Minibinder variants against a bacterial DUF4926 domain-containing protein

Target sequence: MKPELYQEIVLKEDWEEFNLHRGDIATLIDFVPSPTGGEDGAILEVFNVRGEAIALVTVPVSSIESLGVKQQPAGDKSPAS

Starting binder: SPELRALEERELANVANLLINLIESVVGFIMREAGGSLDPEVQKSIGKRIEIVGKIAIKTAPYLLEKVRRKVEAAAQ

Computed backbone of the complex, before any changes:
């Protein structure tokens, strides 16, 4: 199930080249199709600990999961802190 | 107000940097997925996907600019 645009997502794996780690929260901005018919890319807005947008990065869609699921124990990752 | 204008200019420069970052990231994804292939059909497909990068940037810019508008508006209050 593809996440909805402009919703929060959670990373399912590390992406060291983008300084991202499994469990990190980002905002889904858009998708880009693969040139080989492979998996789409998901464009993410990434934030620092102060809630400021620091980068827009692209990872495969399989690397992300919708945050809108009911069982989310990640309250400590709230931007409000 | 000179202070509000300075804030707006700084935030717009940040949007420009984010859009450049978006373009670099999307192109990087496209090239990584192409895997260095010299297949003419893959190279033609790369060209079509790069054209889409422009459309993505145009769609994303209003989202980023709205955030600037809200930040400047809040600072004016």
């Amino acid at each position: 199930m593809k996440p909805e645009l402009y919703q929060e997502i959670v990373l399912k794996e590390d992406w060291e080249e983008f300084n991202l780690h499994r469990g990190d929260i980002a905002t889904l901005i858009d998708f880009v199709p693969s040139p080989t018919g492979g998996e789409d890319g998901a464009i993410l807005e990434v934030f620092n600990v102060r809630g400021e947008a620091i980068a827009l990065v692209t990872v495969p869609v399989s690397s992300i999961e919708s945050l809108g699921v009911k069982q989310q124990p990640a309250g400590d990752k709230s931007p409000a802190s | 107000s000179p202070e509000l204008r300075a804030l707006e200019e700084r935030e717009l420069a940040n949007v420009a940097n984010l859009l450049i970052n978006l373009i670099e990231s999307v192109v990087g994804f496209i090239m990584r997925e192409a895997g260095g292939s010299l297949d003419p059909e893959v190279q033609k497909s790369i060209g079509k996907r790069i054209e889409i990068v422009g459309k993505i940037a145009i769609k994303t810019a209003p989202y980023l600019l709205e955030k600037v508008r809200r930040k400047v508006e809040a600072a004016a209050q």

The structures and binding effects described here, however plausible, are computed predictions and have not been measured.

1. The candidate swaps binder Tyr63 to Phe. In the starting baseline, this helix 2 tyrosine rests against target Tyr6, Ile29 and Glu45 and hydrogen-bonds to Glu45. I'd call the swap a predicted loser for binding. Phe63 keeps Tyr6 and Ile29 but loses Glu45, so the hydroxyl probably matters.

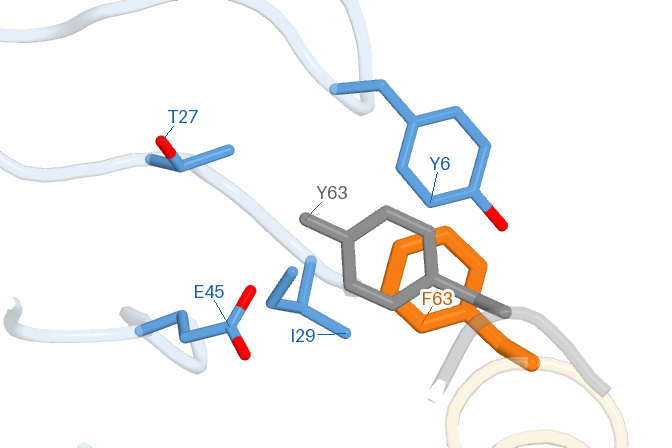
Binder Tyr63 to Phe, with the old side chain gray, the new one orange, and target Tyr6, Thr27, Ile29 and Glu45 blue. Only one of the repeated predictions is pictured each time, with dashes for its possible hydrogen bonds; the discussion ignores those that don't recur across predictions.

2. Binder Leu22 goes to Tyr and Lys67 to Glu. Leu22, on helix 1, meets target Ile43 and Leu56, while Lys67, on helix 2, forms a salt bridge with target Glu45. Bottom line on the pair: much poorer predicted binding. No reliable bound arrangement emerges. Crowding by the ring and repulsion between the glutamates are both possible causes.

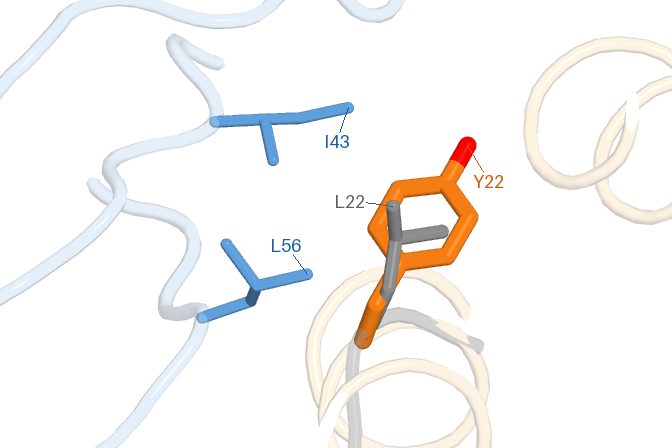
Binder Leu22 to Tyr beside target Ile43 and Leu56.

3. The swap is Glu33 to Val on binder helix 1, where the glutamate hydrogen-bonds to Ser34 and touches Pro35 in a target loop. If you make it, predicted binding stays about level, and the baseline stands. Val33 contacts target Pro35 and Thr36, perhaps making up for the lost bond with packing.

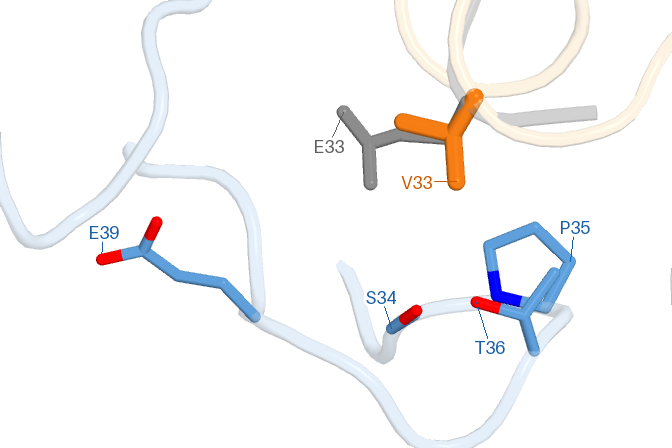
Binder Glu33 to Val near target Ser34, Pro35, Thr36 and Glu39.

4. Binder helix 1 takes Phe29 to Asn and Arg32 to His. Phe29 lies against target Val32, Asp40, Gly41 and Thr58, and Arg32 pairs with target Glu17. I'd call this a heavy loser for predicted binding. The binder cannot be placed with confidence. Losing the broad aromatic surface, the salt bridge or both could be responsible.

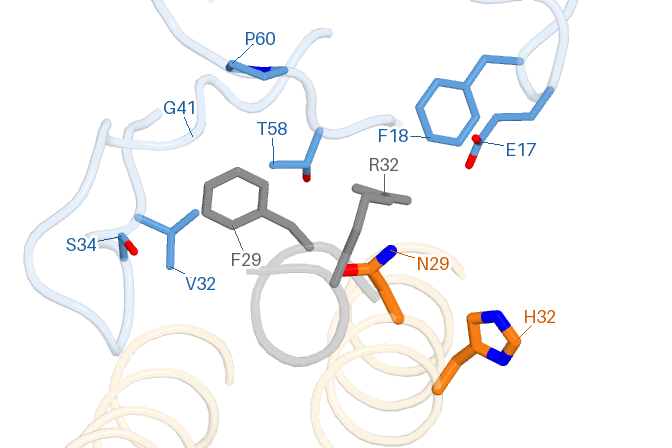
Binder Phe29 to Asn and Arg32 to His, overlaid on the baseline pose, with target Glu17, Val32, Gly41 and Thr58.

5. This candidate combines Ser25 to Trp on binder helix 1 with Ser45 to Met on helix 2. Ser25 touches target Val57 and hydrogen-bonds to Thr58's backbone and side chain; Ser45 touches target Pro35 and bonds to its backbone. Bottom line: far weaker modelled binding. Trp25 spreads over target Phe18, Leu20, Val57 and Thr58, and Met45 still meets Pro35. Both serines' hydrogen bonds are gone, and the added nonpolar contact apparently does not compensate.

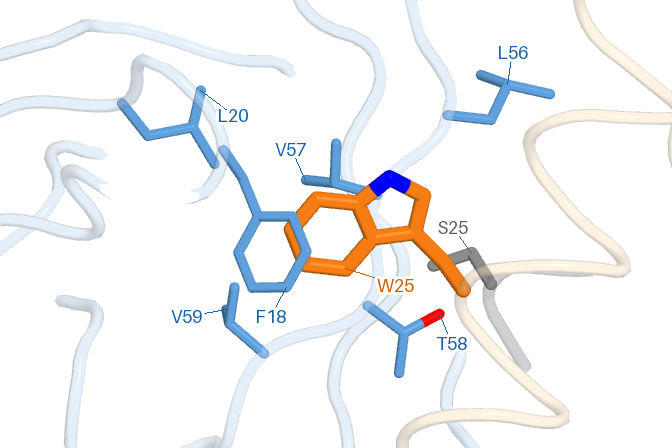
Binder Ser25 to Trp among target Phe18, Leu20, Val57 and Thr58.

6. The swaps are binder Leu22 to Val and Val26 to Ser, one helical turn apart. Leu22 contacts target Ile43 and Leu56, and Val26 contacts target Val32 and Ile43. If you make both, expected binding hardly moves, so neither is kept. Val22 retains the leucine's partners, while Ser26 exchanges its packing for a hydrogen bond to target Thr58, possibly an even trade.

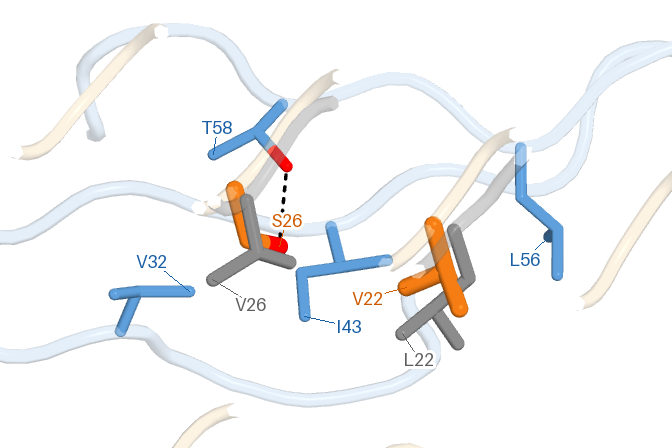
Binder Leu22 to Val and Val26 to Ser with target Val32, Ile43, Leu56 and Thr58.

7. Binder Leu22 to Ala comes with Phe29 to Leu. The leucine at 22 sits on target Ile43 and Leu56, and the phenylalanine covers target Val32, Asp40, Gly41 and Thr58. I'd call the combination a predicted loser by a wide margin. Its position on the target is uncertain. Trimming both side chains may remove too much buried surface, though their shares cannot be separated.

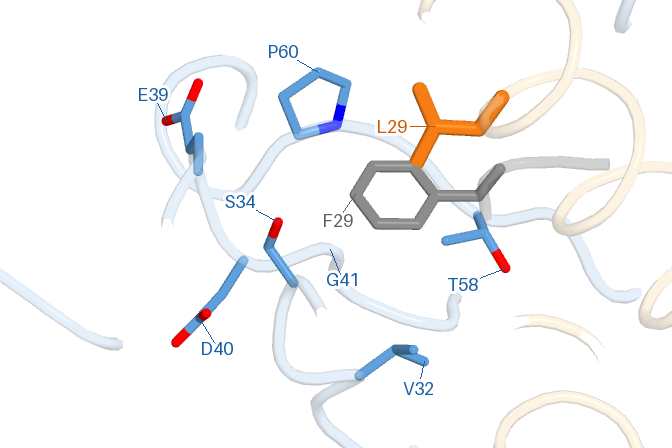
Binder Phe29 to Leu facing target Val32, Asp40, Gly41 and Thr58.

8. The candidate carries binder Ser25 to Leu and Tyr63 to Phe. The original hydroxyls bond to target Thr58 and Glu45, respectively. Bottom line on these swaps: a large drop in computed binding. There is no dependable model of the contacts. Phe63 is already unfavorable alone, and the steeper fall suggests that leucine at 25 adds a penalty.

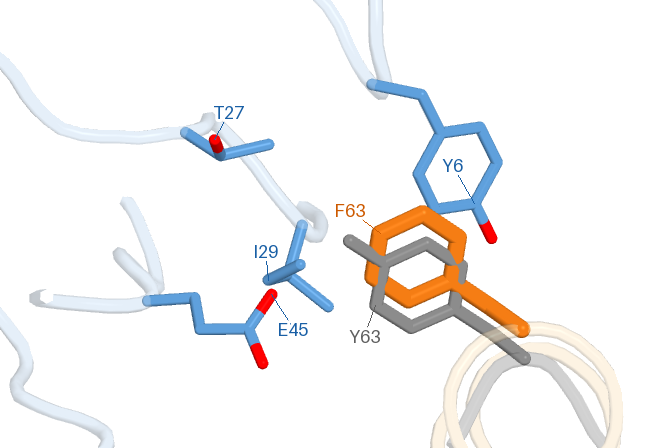
Binder Tyr63 to Phe near target Tyr6, Thr27, Ile29 and Glu45.

9. Binder Leu22 to Tyr now comes alone, at the contact with target Ile43 and Leu56. If you make this swap, predicted binding goes down sharply. Again no convincing complex forms. Tyrosine is therefore enough to cause a loss like that of candidate 2, probably because its bulky, polar-tipped ring fits poorly against these aliphatic strand residues.

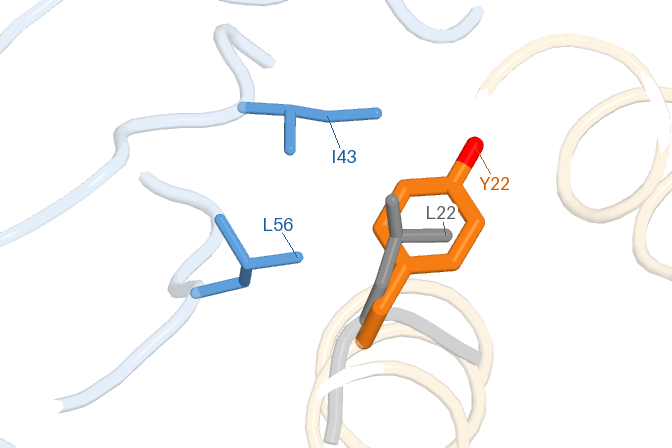
Binder Leu22 to Tyr with target Ile43 and Leu56.

10. The swap is binder Arg32 to Asn, at the salt bridge with target Glu17. I'd call it roughly neutral for predicted binding, and the baseline stays. Asn32 finds no lasting partner on the target. The bridge seems dispensable, which points toward Phe29 in candidate 4, although histidine at 32 is untested alone.

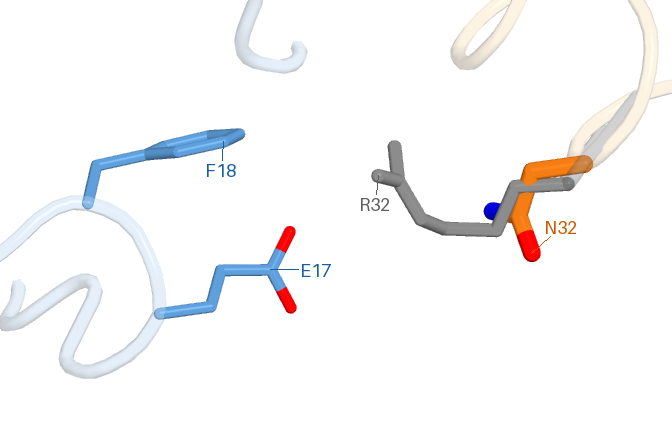
Binder Arg32 to Asn beside target Glu17 and Phe18.

11. On binder helix 2, Ile52 goes to Lys. The isoleucine leans on Pro33 in a target loop. Bottom line on the swap: improved predicted binding, and this becomes the baseline. Lys52 touches the same proline with no new salt bridge, so the contacts leave the gain unexplained.

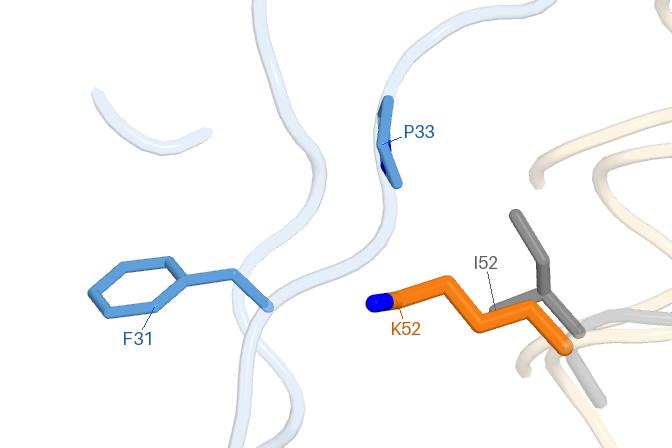
Binder Ile52 to Lys next to target Phe31 and Pro33.

12. The candidate swaps binder Asn21 to Trp and Leu22 to Gln. In the current baseline, Asn21 only grazes target Ile54, Ala55 and Leu56, and Leu22 rests on Leu56. If you make both swaps, modelled binding falls steeply. Trp21 meets target Ala55, and Gln22 meets Ile43 and Leu56. Elsewhere, binder Phe29 and Ala34 gain contacts, but Glu33 loses its bond to target Ser34 and binder Ile56 leaves target Ile43. A large ring, or an amide on a hydrophobic patch, may shift how the helices sit.

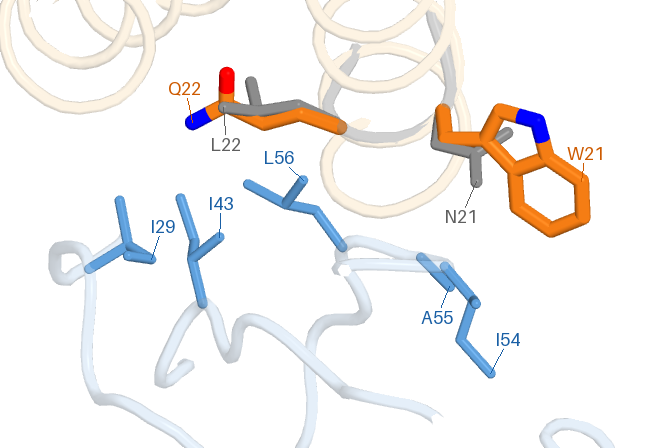
Binder Asn21 to Trp and Leu22 to Gln with target Ile43, Ile54, Ala55 and Leu56.

13. Binder Ser25 goes to Gln. The serine touches target Val57 and bonds to both the backbone and side chain of Thr58. I'd call this a loser for expected binding. Gln25 adds target Phe18 and keeps Val57 and the backbone bond, but loses the side-chain bond. A short hydroxyl probably suits this spacing better than a long amide.

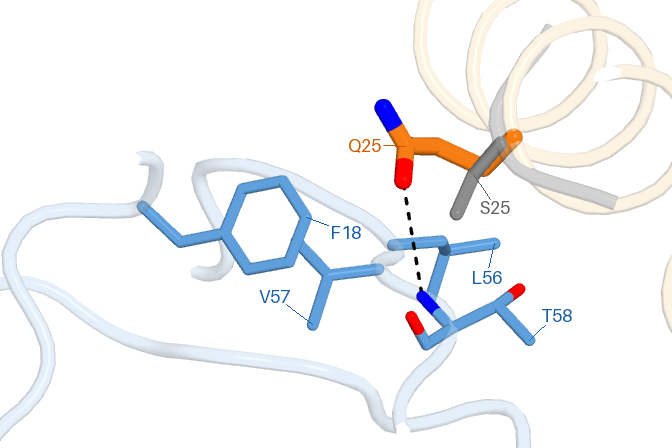
Binder Ser25 to Gln among target Phe18, Leu56, Val57 and Thr58.

14. The swap is binder Val26 to Ala, where the valine contacts target Val32 and Ile43. Bottom line: better computed binding, and Ala26 joins Lys52 in the baseline. The alanine's backbone hydrogen-bonds to target Thr58, binder Phe29 trades target Val32 for Pro60, and binder Ser25 loses its bond to the Thr58 side chain. A smaller residue may let helix 1 settle closer to the strand. Serine also reaches Thr58 in candidate 6, where its polarity or the accompanying swap may cancel the benefit.

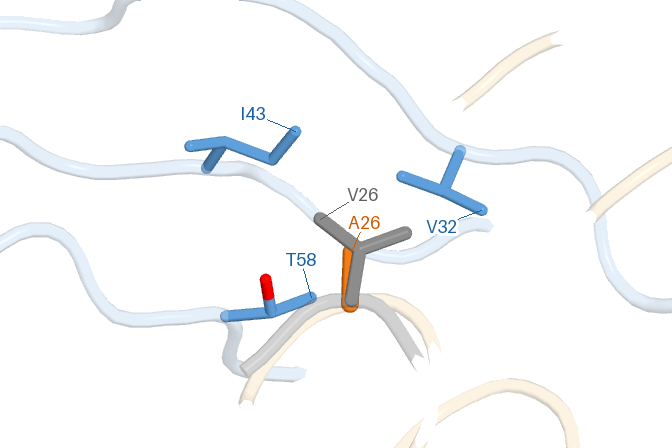
Binder Val26 to Ala facing target Val32, Ile43 and Thr58.

15. Binder Ser25 to Asp is paired with Ser45 to Met. Ser25 touches target Val57 and bonds to the Thr58 backbone, while Ser45 bonds to the backbone of target Pro35. If you make these swaps, predicted binding stays essentially put, and neither carries forward. Asp25 keeps those contacts and adds target Phe18; Met45 touches Pro35 without the bond. Binder Asn21 gains a bond to the target Leu56 backbone, while binder Asn14 and Ala26 lose their bonds, so the changes may balance. Tolerance of Met45 here suggests that tryptophan is the main problem in candidate 5.

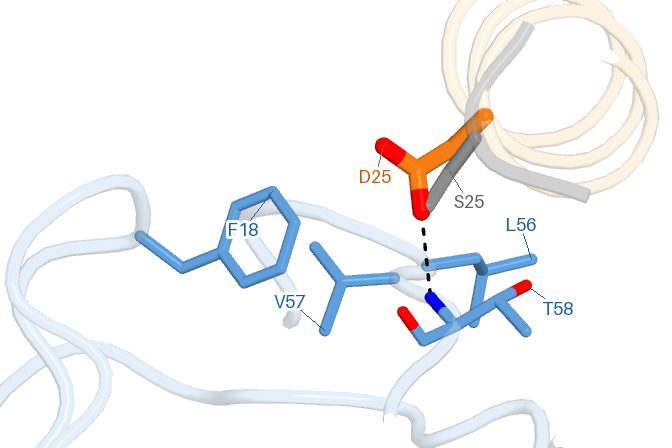
Binder Ser25 to Asp with target Phe18, Leu56, Val57 and Thr58.

16. Binder helix 1 takes Leu18 to Ile and Glu33 to Lys. Leu18 lies along target Ala53 through Leu56, and Glu33 bonds to target Ser34 and touches Pro35. I'd call the pair a predicted loser for binding. Ile18 keeps the same partners, while Lys33 retains Pro35 without the Ser34 bond. Valine loses that bond harmlessly in candidate 3, so the reversed charge or isoleucine's branching near the helix backbone is a likelier cause.

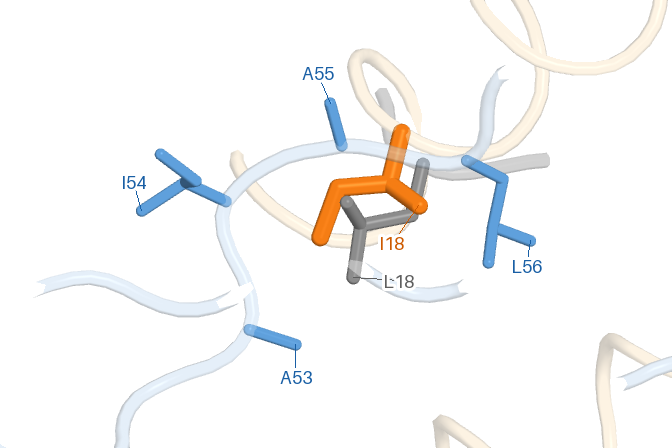
Binder Leu18 to Ile along target Ala53, Ile54, Ala55 and Leu56.

17. The candidate swaps binder Asn21 to Ser and Ser25 to Thr. Asn21 brushes target Ile54 through Leu56, and Ser25 touches target Val57 and bonds to the Thr58 backbone. Bottom line on the pair: stronger predicted binding, and both are kept. Ser21 and Thr25 each hydrogen-bond to the target Leu56 backbone. Thr25 also bonds to Thr58's backbone and side chain and contacts target Phe18 and Val57. Short hydroxyls seem to match this strand, with threonine's methyl adding packing, but neither swap can be credited alone.

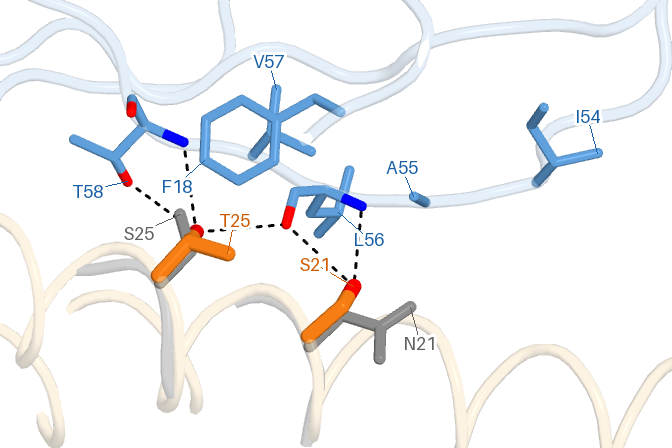
Binder Asn21 to Ser and Ser25 to Thr with target Phe18, Leu56, Val57 and Thr58.

The best design is candidate 17, which carries Asn21 to Ser, Ser25 to Thr, Val26 to Ala and Ile52 to Lys. It is predicted to bind far better than the start, and its interface is modelled with confidence.

Final binder: SPELRALEERELANVANLLISLIETAVGFIMREAGGSLDPEVQKSIGKRIEKVGKIAIKTAPYLLEKVRRKVEAAAQ

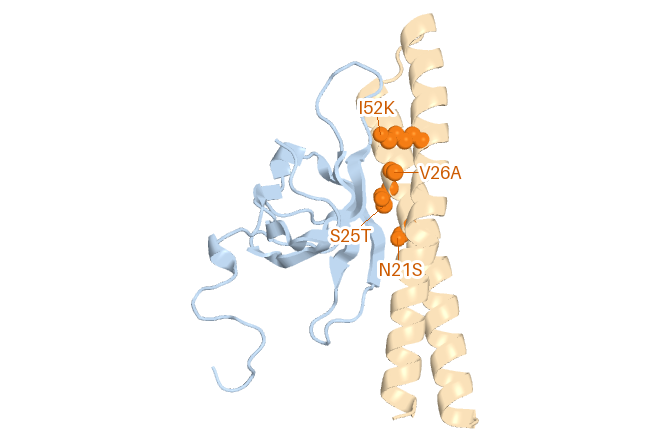
The whole final complex, with the target pale blue, the binder pale orange and the side chains that differ from the start as orange spheres.

The predictions favor a binder whose helix 1 lies close along the target strand from Ile54 to Thr58, with short hydroxyl side chains at binder positions 21 and 25 and alanine at 26. Hydrophobic packing around them comes from Leu18, a medium aliphatic residue at 22 and the Phe29 ring. On helix 2, they favor lysine at 52 and a tyrosine at 63 that bonds to target Glu45. Binder Lys59 and Lys67 pair with target Asp30 and Glu45, though neither is tested alone.

Binder positions 32 and 33 are more forgiving, accepting asparagine and valine, respectively. The predictions argue against tyrosine at 22, glutamine at 25 and phenylalanine at 63. From paired swaps only, they also caution against large nonpolar residues at 25, smaller residues at 29, Trp21 with Gln22, and Ile18 with Lys33.